Nanobody mutants against an ArnR1-like winged helix-turn-helix protein

How can a binder grip a surface where polar side chains and backbone groups lie right beside nonpolar ones? Burying a nonpolar group is usually favorable, but a buried polar group needs a partner to replace its water. Here a 118-residue nanobody faces such a mix on an ArnR1-like winged helix-turn-helix domain-containing protein from Nitrososphaeria. All structures and outcomes come from computation, not from experiment.

Target sequence: MAAVIRSQRSESKVKAKGYRTHYDCVYDALLYLKNQPIPLTKYRISTNKHTLTSLLSNQFIKPVTNKNLILNSEYTDVPHYTISPKGIEYIKRYESLKQLFTD

Starting nanobody: QVQLVEYGGGSVQAGGYLRLSCVASGSSISNYVMGWYRQAPGKERELVASIGIGGVAQYADSVKGRFTISRDNAKNTVYLQMNSLKPEDTAVYYCAAWQLLDADFAYWGQGTQVTVSS

Computed backbone of the complex, before any changes:
Amino acid sequence: MAAVIRSQRSESKVKAKGYRTHYDCVYDALLYLKNQPIPLTKYRISTNKHTLTSLLSNQFIKPVTNKNLILNSEYTDVPHYTISPKGIEYIKRYESLKQLFTD
Amino acid sequence: QVQLVEYGGGSVQAGGYLRLSCVASGSSISNYVMGWYRQAPGKERELVASIGIGGVAQYADSVKGRFTISRDNAKNTVYLQMNSLKPEDTAVYYCAAWQLLDADFAYWGQGTQVTVSS
Repeated sequence: MAAVIRSQRSESKVKAKGYRTHYDCVYDALLYLKNQPIPLTKYRISTNKHTLTSLLSNQFIKPVTNKNLILNSEYTDVPHYTISPKGIEYIKRYESLKQLFTD
Repeated sequence: QVQLVEYGGGSVQAGGYLRLSCVASGSSISNYVMGWYRQAPGKERELVASIGIGGVAQYADSVKGRFTISRDNAKNTVYLQMNSLKPEDTAVYYCAAWQLLDADFAYWGQGTQVTVSS
């Protein structure tokens, strides 16, 4: 369940008011990815198009070149991702901010 | 730095079970993602199961429901419980350790042979 400041998922097209919900979705995706024992394809990281776009464009996730880390050979031609150092930093800053709300 | 040694390989009839152990030394595995790989003759080495620092596991489709990976950080050991074994599971099984941010520093064991006869 996301959102320290917003307790429910926003509907699509919530732009200005969705920044906090968007931040929660990015956090959720990054935390999930960080905890996985393998790189994941982008759709396994998040099903939300805006979240995926943000993860990629901000380089919060990075493609994996080490094929030994990929489960099942039929997936090797699809890009797989793991969390980047910038993604780790995002998690840290998000959690620091959340701590201010005693949640 | 991390040395890995596999134990528990052997020969078994189809439908049987084996439990592999991977004992680490030199460093604690608590900060490593641990994995089991296998390589059959004439085939590329493939990831069979992987388990993260927090205990989340993922499995190759060919072994889901039959194999279980687990870790015991206090014993510096990773296990692979293999049930309902099939002849196509015959391979050399390798233990590996790595960190997702630095996957180029993977450490490998020497491997243990598993043979499943029909």

Residues are numbered sequentially along each chain, with no antibody numbering scheme. Every change is in the nanobody, and each mutant is compared with the parent sequence, the best design up to that point.

Q: In CDR2, S50 lies against target P37 and hydrogen bonds to its backbone, while G52 only grazes that proline. What does S50F/G52F do?

A: Predicted binding is greatly reduced, and the parent sequence stays. No reliable binding geometry emerges. Two aromatic rings probably crowd P37, though their separate effects are unknown.

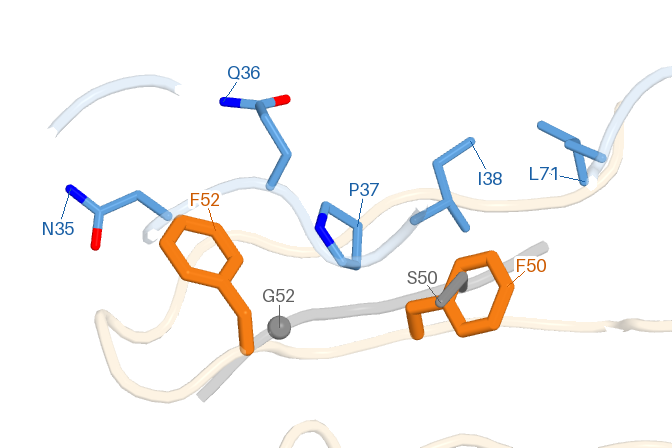
S50F/G52F near target Q36, P37 and I38, with old side chains gray, new ones orange and target residues blue. Only one of the repeated predictions is pictured each time, with dashes for its possible hydrogen bonds; a bond that most other predictions lack is treated as absent in the text.

Q: What if S50Y alone replaces the serine that bonds to target P37?

A: This is predicted to destabilize the complex severely and is dropped. The model cannot place the nanobody with confidence, suggesting that position 50 has no room for a ring.

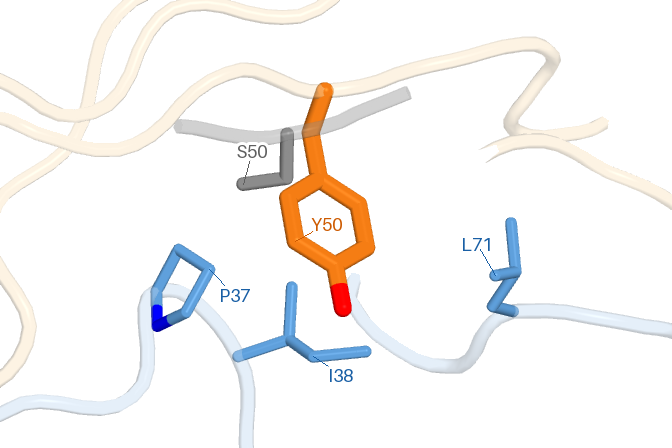
S50Y with target P37, I38 and L71.

Q: G52 skims target P37, and V56, also in CDR2, rests on it. How does G52F/V56H fare?

A: It is discarded, with far weaker predicted binding. Again there is no dependable pose. Added bulk beside P37 is a plausible cause, but either change could be responsible.

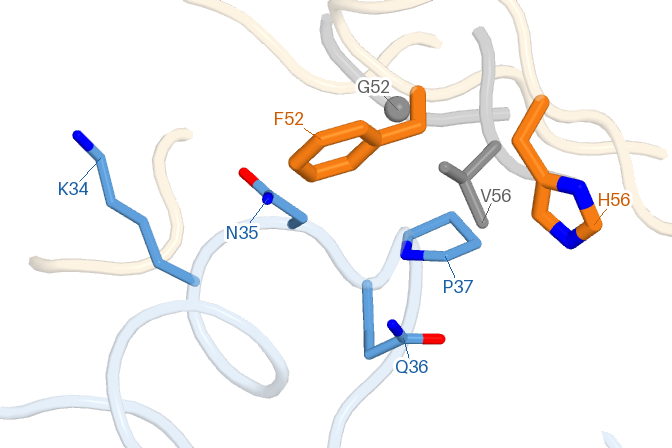
G52F/V56H beside target K34 through P37.

Q: In CDR3, the backbone of A103 hydrogen bonds to target N66. What follows from A103P?

A: Predicted binding is improved, and the mutant becomes the parent sequence. P103 gives up the bond but settles against target V64 and L69. Its ring probably suits this nonpolar patch and may also stiffen the loop.

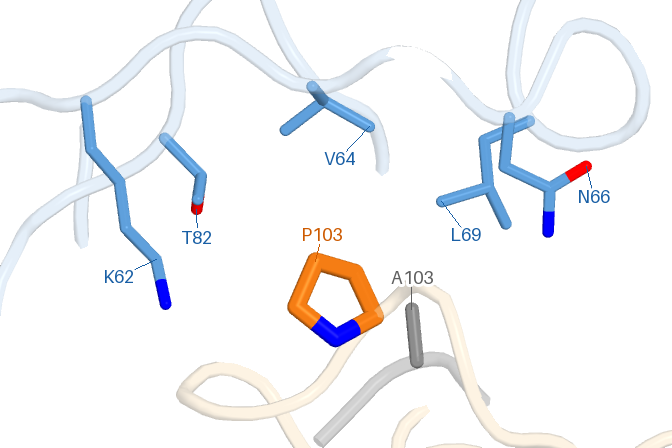
A103P with target V64, N66 and L69.

Q: S50 bonds to the backbone of target P37, and D104 in CDR3 to that of target N66. What is the effect of S50N/D104Y?

A: The pair is predicted to destabilize the complex strongly and is not kept. No trustworthy pose is found. Both hydrogen-bonding side chains are replaced by larger ones, and either substitution might upset the fit.

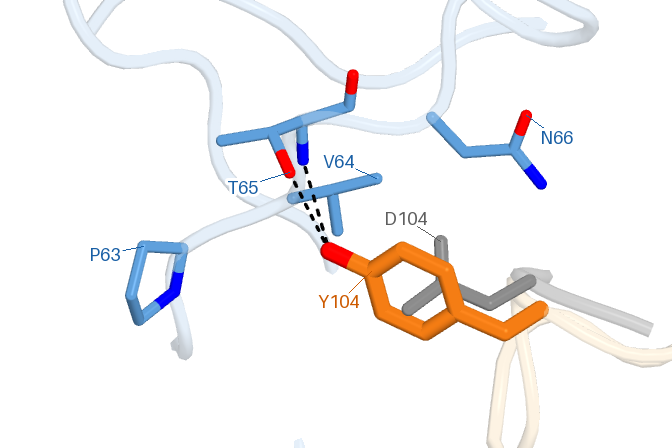
D104Y alongside target P63 through N66.

Q: In CDR3, L100 contacts target K34 and I83. L101 touches target I83, S84, P85 and I88, and its backbone bonds to target K62. What does L100V/L101P do?

A: Predicted binding is reduced, so the parent sequence stands. V100 holds only I83, and P101 keeps the K62 bond but loses I83 and S84. P103 gains target T82, yet the shorter side chains seem to cover too little surface.

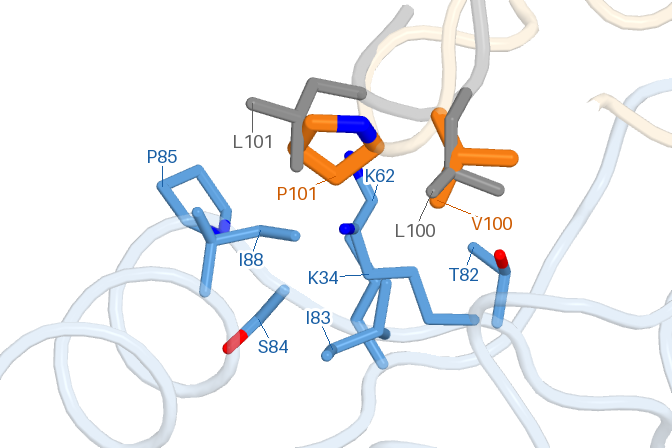
L100V/L101P with target K34, K62, I83, S84, P85 and I88.

Q: What about L101V alone, at the leucine spanning target I83, S84, P85 and I88?

A: It is predicted to destabilize the complex and is set aside. Valine retains I83, I88 and the K62 bond but misses S84 and P85, so leucine's reach probably matters. Elsewhere, the backbone of L100 gains a bond to target T82, while nanobody Q58 loses one to target Q36.

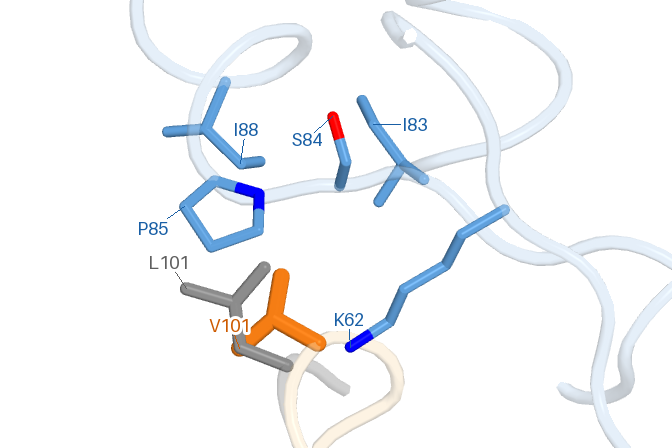
L101V with target I83, S84, P85 and I88.

Q: V33 in CDR1 leans on target P37, and L100 on target K34 and I83. How does V33N/L100V compare?

A: The pair is predicted to stabilize the complex and is carried forward. N33 keeps the P37 contact and hydrogen bonds to its backbone, while V100 only brushes target T82 and I83. Nanobody W98 also gains a bond to the P37 backbone, and L47 reaches target I38. S50 loses its bond, V56 leaves P37, and L101 leaves I83. The new bonds may explain the gain, though neither change is tested alone.

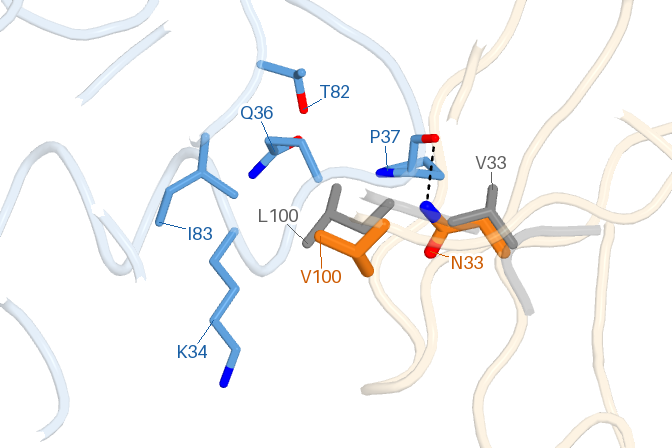
V33N/L100V with target Q36, P37, T82 and I83.

Q: I51 in CDR2 hardly meets target P37, while P103 sits on target V64 and L69. What comes of I51M/P103T?

A: Predicted binding is essentially unchanged, and the parent sequence is retained. M51 stays peripheral, while T103 keeps both contacts and restores the backbone bond to target N66. L101 regains target I83, but L47 loses I38 and nanobody D61 loses target N72. Gains and losses may cancel.

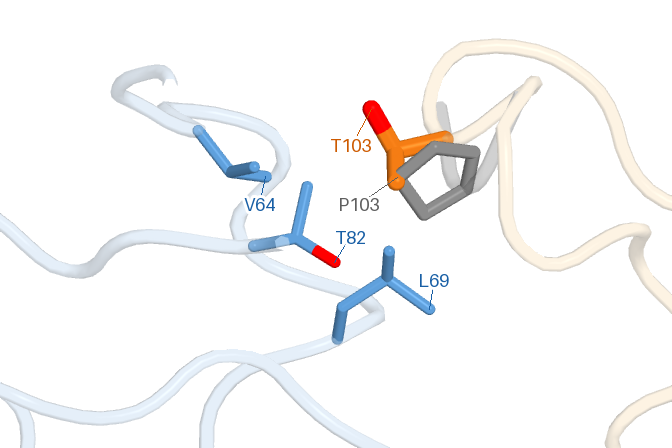
P103T with target V64, L69 and T82.

Q: S50 now rests on target P37 without a hydrogen bond, and G54 in CDR2 has no lasting contact. What does S50G/G54L do?

A: Predicted binding is improved, making this the new parent sequence. L54 lies against target N35, G50 scarcely touches P37, and L47 loses target I38. The added leucine contact may help, as may removing a hydroxyl that no longer bonds to the target, but the two cannot be separated.

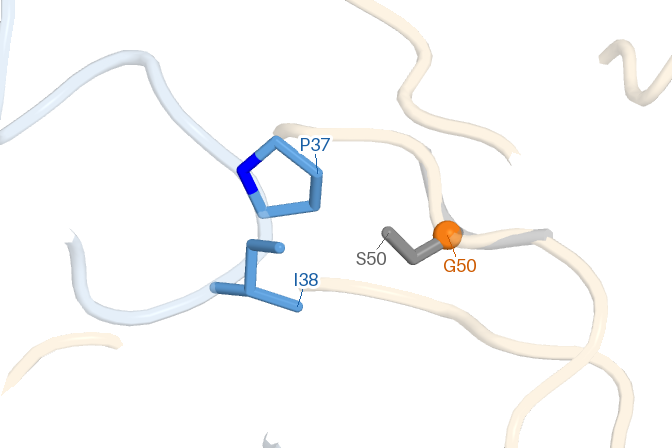
S50G with target P37 and I38.

Q: L101 currently covers target S84, P85 and I88. How does L101Y fare?

A: Tyrosine is predicted to destabilize the complex, so leucine stays. Y101 makes a backbone bond to target K62 but lies against only I88. Since both smaller and larger side chains lose coverage, shape probably matters more than bulk.

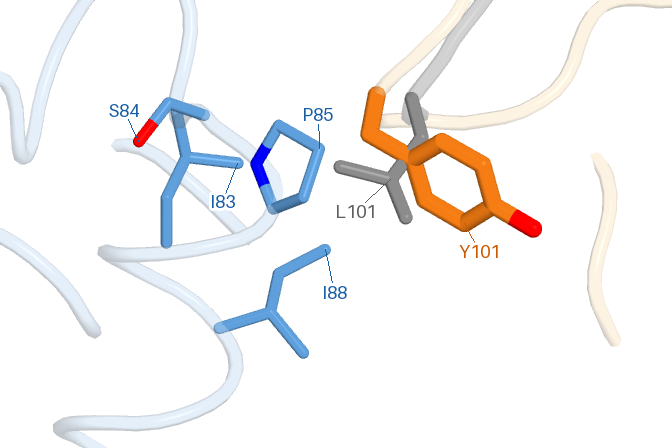
L101Y with target S84, P85 and I88.

Q: N33 touches target P37 and bonds to its backbone, and V100 grazes target K34, T82 and I83. What is predicted for N33L/V100W?

A: Predicted binding is reduced, and the mutant is dropped. W100 bonds to the backbone of target Q36 and contacts P37, I38, P39, T82 and I83. However, L33 makes only glancing contact, and both 33 and 98 lose their P37 bonds. P103 trades target L69 for a backbone bond to N66. The tryptophan's broad contact apparently cannot offset these losses.

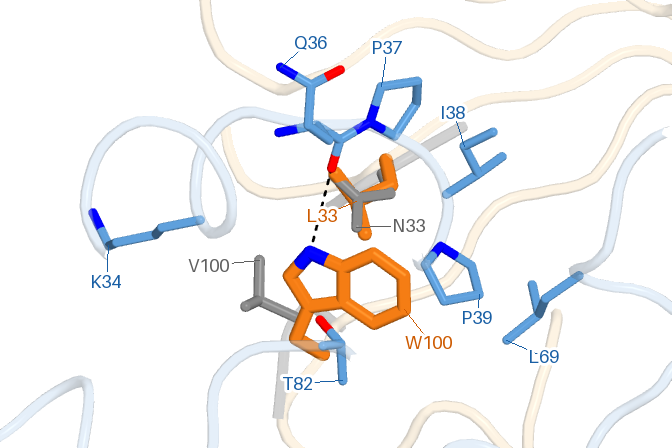
N33L/V100W with target Q36 through P39 and T82.

Q: Y59, at the end of CDR2, lightly brushes target L71. What does Y59K do?

A: Predicted binding stays about level, and the change is not adopted. Lysine touches L71 just as lightly, so this side chain probably contributes little.

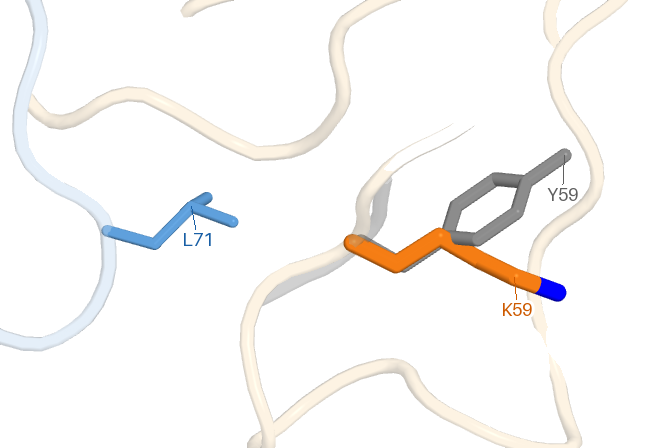
Y59K with target L71.

Q: L54 rests against target N35. What happens with L54F?

A: The predicted stability of the complex hardly moves, and the parent sequence stays. F54 keeps the N35 contact, and nanobody V56 joins it. The position seems to accept a ring without benefiting from it.

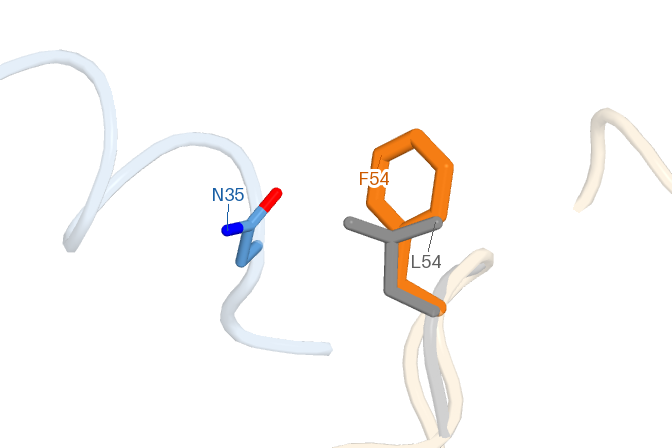
L54F with target N35.

Q: G50 skims target P37, and Y59 skims target L71. How does G50N/Y59K turn out?

A: Predicted binding is sharply reduced, with no credible pose, and the mutant is discarded. Because Y59K alone is neutral, N50 is the likely cause. Even asparagine may be too large here.

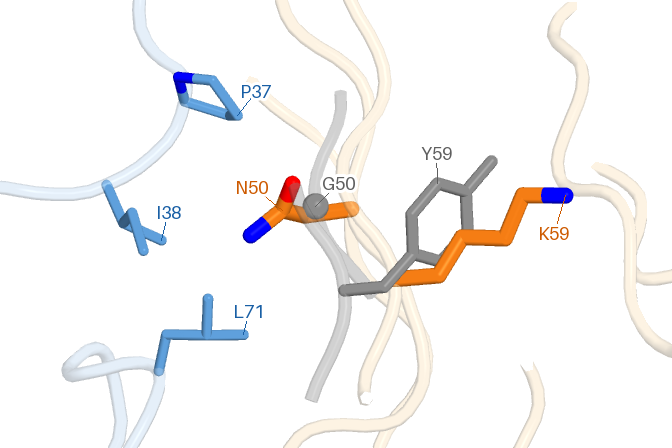
G50N/Y59K with target P37, I38 and L71.

Q: N33 bonds to the backbone of target P37, and P103 contacts target L69. What is the result of N33I/P103G?

A: These changes are predicted to destabilize the complex and are left behind. I33 touches P37 without bonding to it, W98 also loses its P37 bond, and L101 slips off target P85. G103 bonds to target N66 through its backbone but loses L69. Either the missing P37 bonds or the lost proline ring could account for the decline.

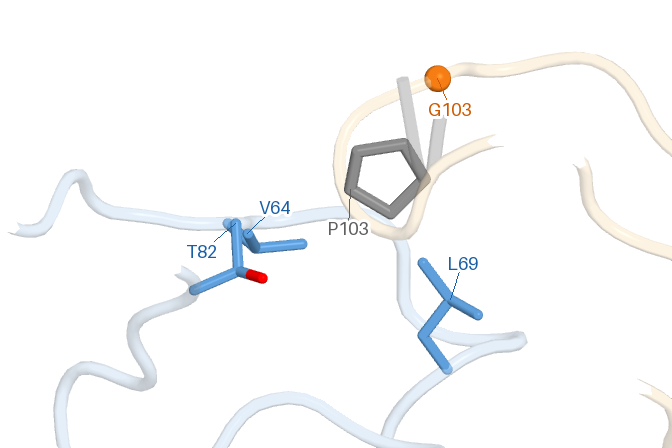
P103G with target V64, L69 and T82.

Q: N33 both touches and bonds to target P37, while L54 lies on target N35. What does N33K/L54Q do?

A: Predicted binding is about unchanged, so the parent sequence holds. K33 stays on P37 and bonds instead to the backbone of target K34 and Q36. Q54 keeps the N35 contact, which V56 also makes. Position 33 apparently accepts another hydrogen-bond donor, and position 54 a polar side chain.

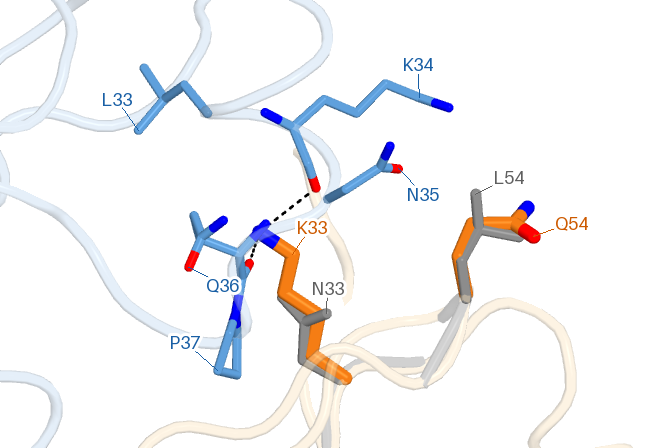
N33K/L54Q with target K34 through P37.

Q: G50 lies at the edge of target P37. W98 in CDR3 bonds to the P37 backbone and contacts target L69. How does G50F/W98Y fare?

A: The pair is predicted to destabilize the complex greatly and is not kept. F50 contacts target P37, I38 and L69, while Y98 keeps L69 but lacks the P37 bond. V56 regains P37 and P103 bonds to target N66, but L101 loses target P85. Despite its contacts, the ring at 50 may distort the fit, and losing tryptophan's bond may add to the cost.

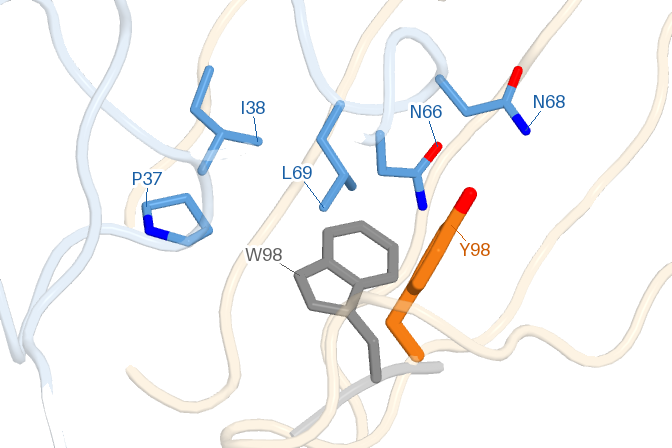
W98Y with target P37, I38 and L69.

The best design overall carries V33N/S50G/G54L/L100V/A103P. Its interface is modelled with confidence, and its predicted binding is greatly improved over the start.

Final nanobody: QVQLVEYGGGSVQAGGYLRLSCVASGSSISNYNMGWYRQAPGKERELVAGIGILGVAQYADSVKGRFTISRDNAKNTVYLQMNSLKPEDTAVYYCAAWQVLDPDFAYWGQGTQVTVSS

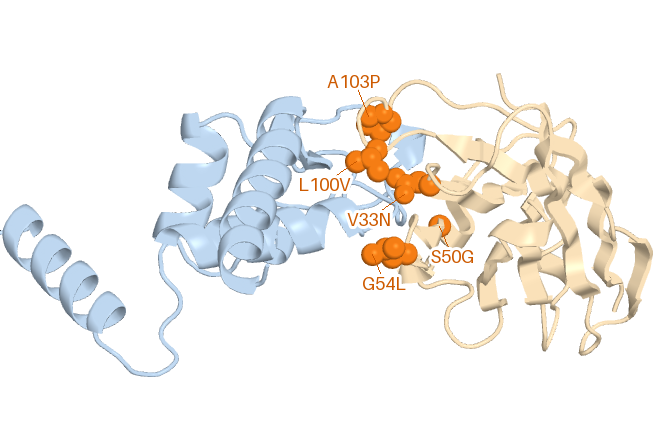
The final complex, with the target pale blue, the nanobody pale orange and side chains that differ from the start as orange spheres.

What does this target want from a binder? The predictions favor hydrogen-bond donors for the backbone of target P37 and its neighbors: asparagine, or possibly lysine, at nanobody position 33, with tryptophan at 98. They favor a very small residue at 50, leucine at 101 across target S84, P85 and I88, and proline, or perhaps threonine, at 103 against target L69. Position 54 reaches target N35 with leucine, phenylalanine or glutamine, while valine suffices at 100.

Further support comes from residues never varied: nanobody Y37 on target N68, L47 on target L71, Q58 on target Q36, P37 and I38, and D61 on target N72, although D61 also sits near the like charge of target E74.

The predictions argue against asparagine or aromatic rings at 50, and against replacing L101 with either a shorter side chain or tyrosine. From paired changes only, they also disfavor bulk at 52 and leucine or isoleucine at 33. Extra contacts do not appear to pay when they come at the expense of the hydrogen bonds to target P37 made by N33 and W98.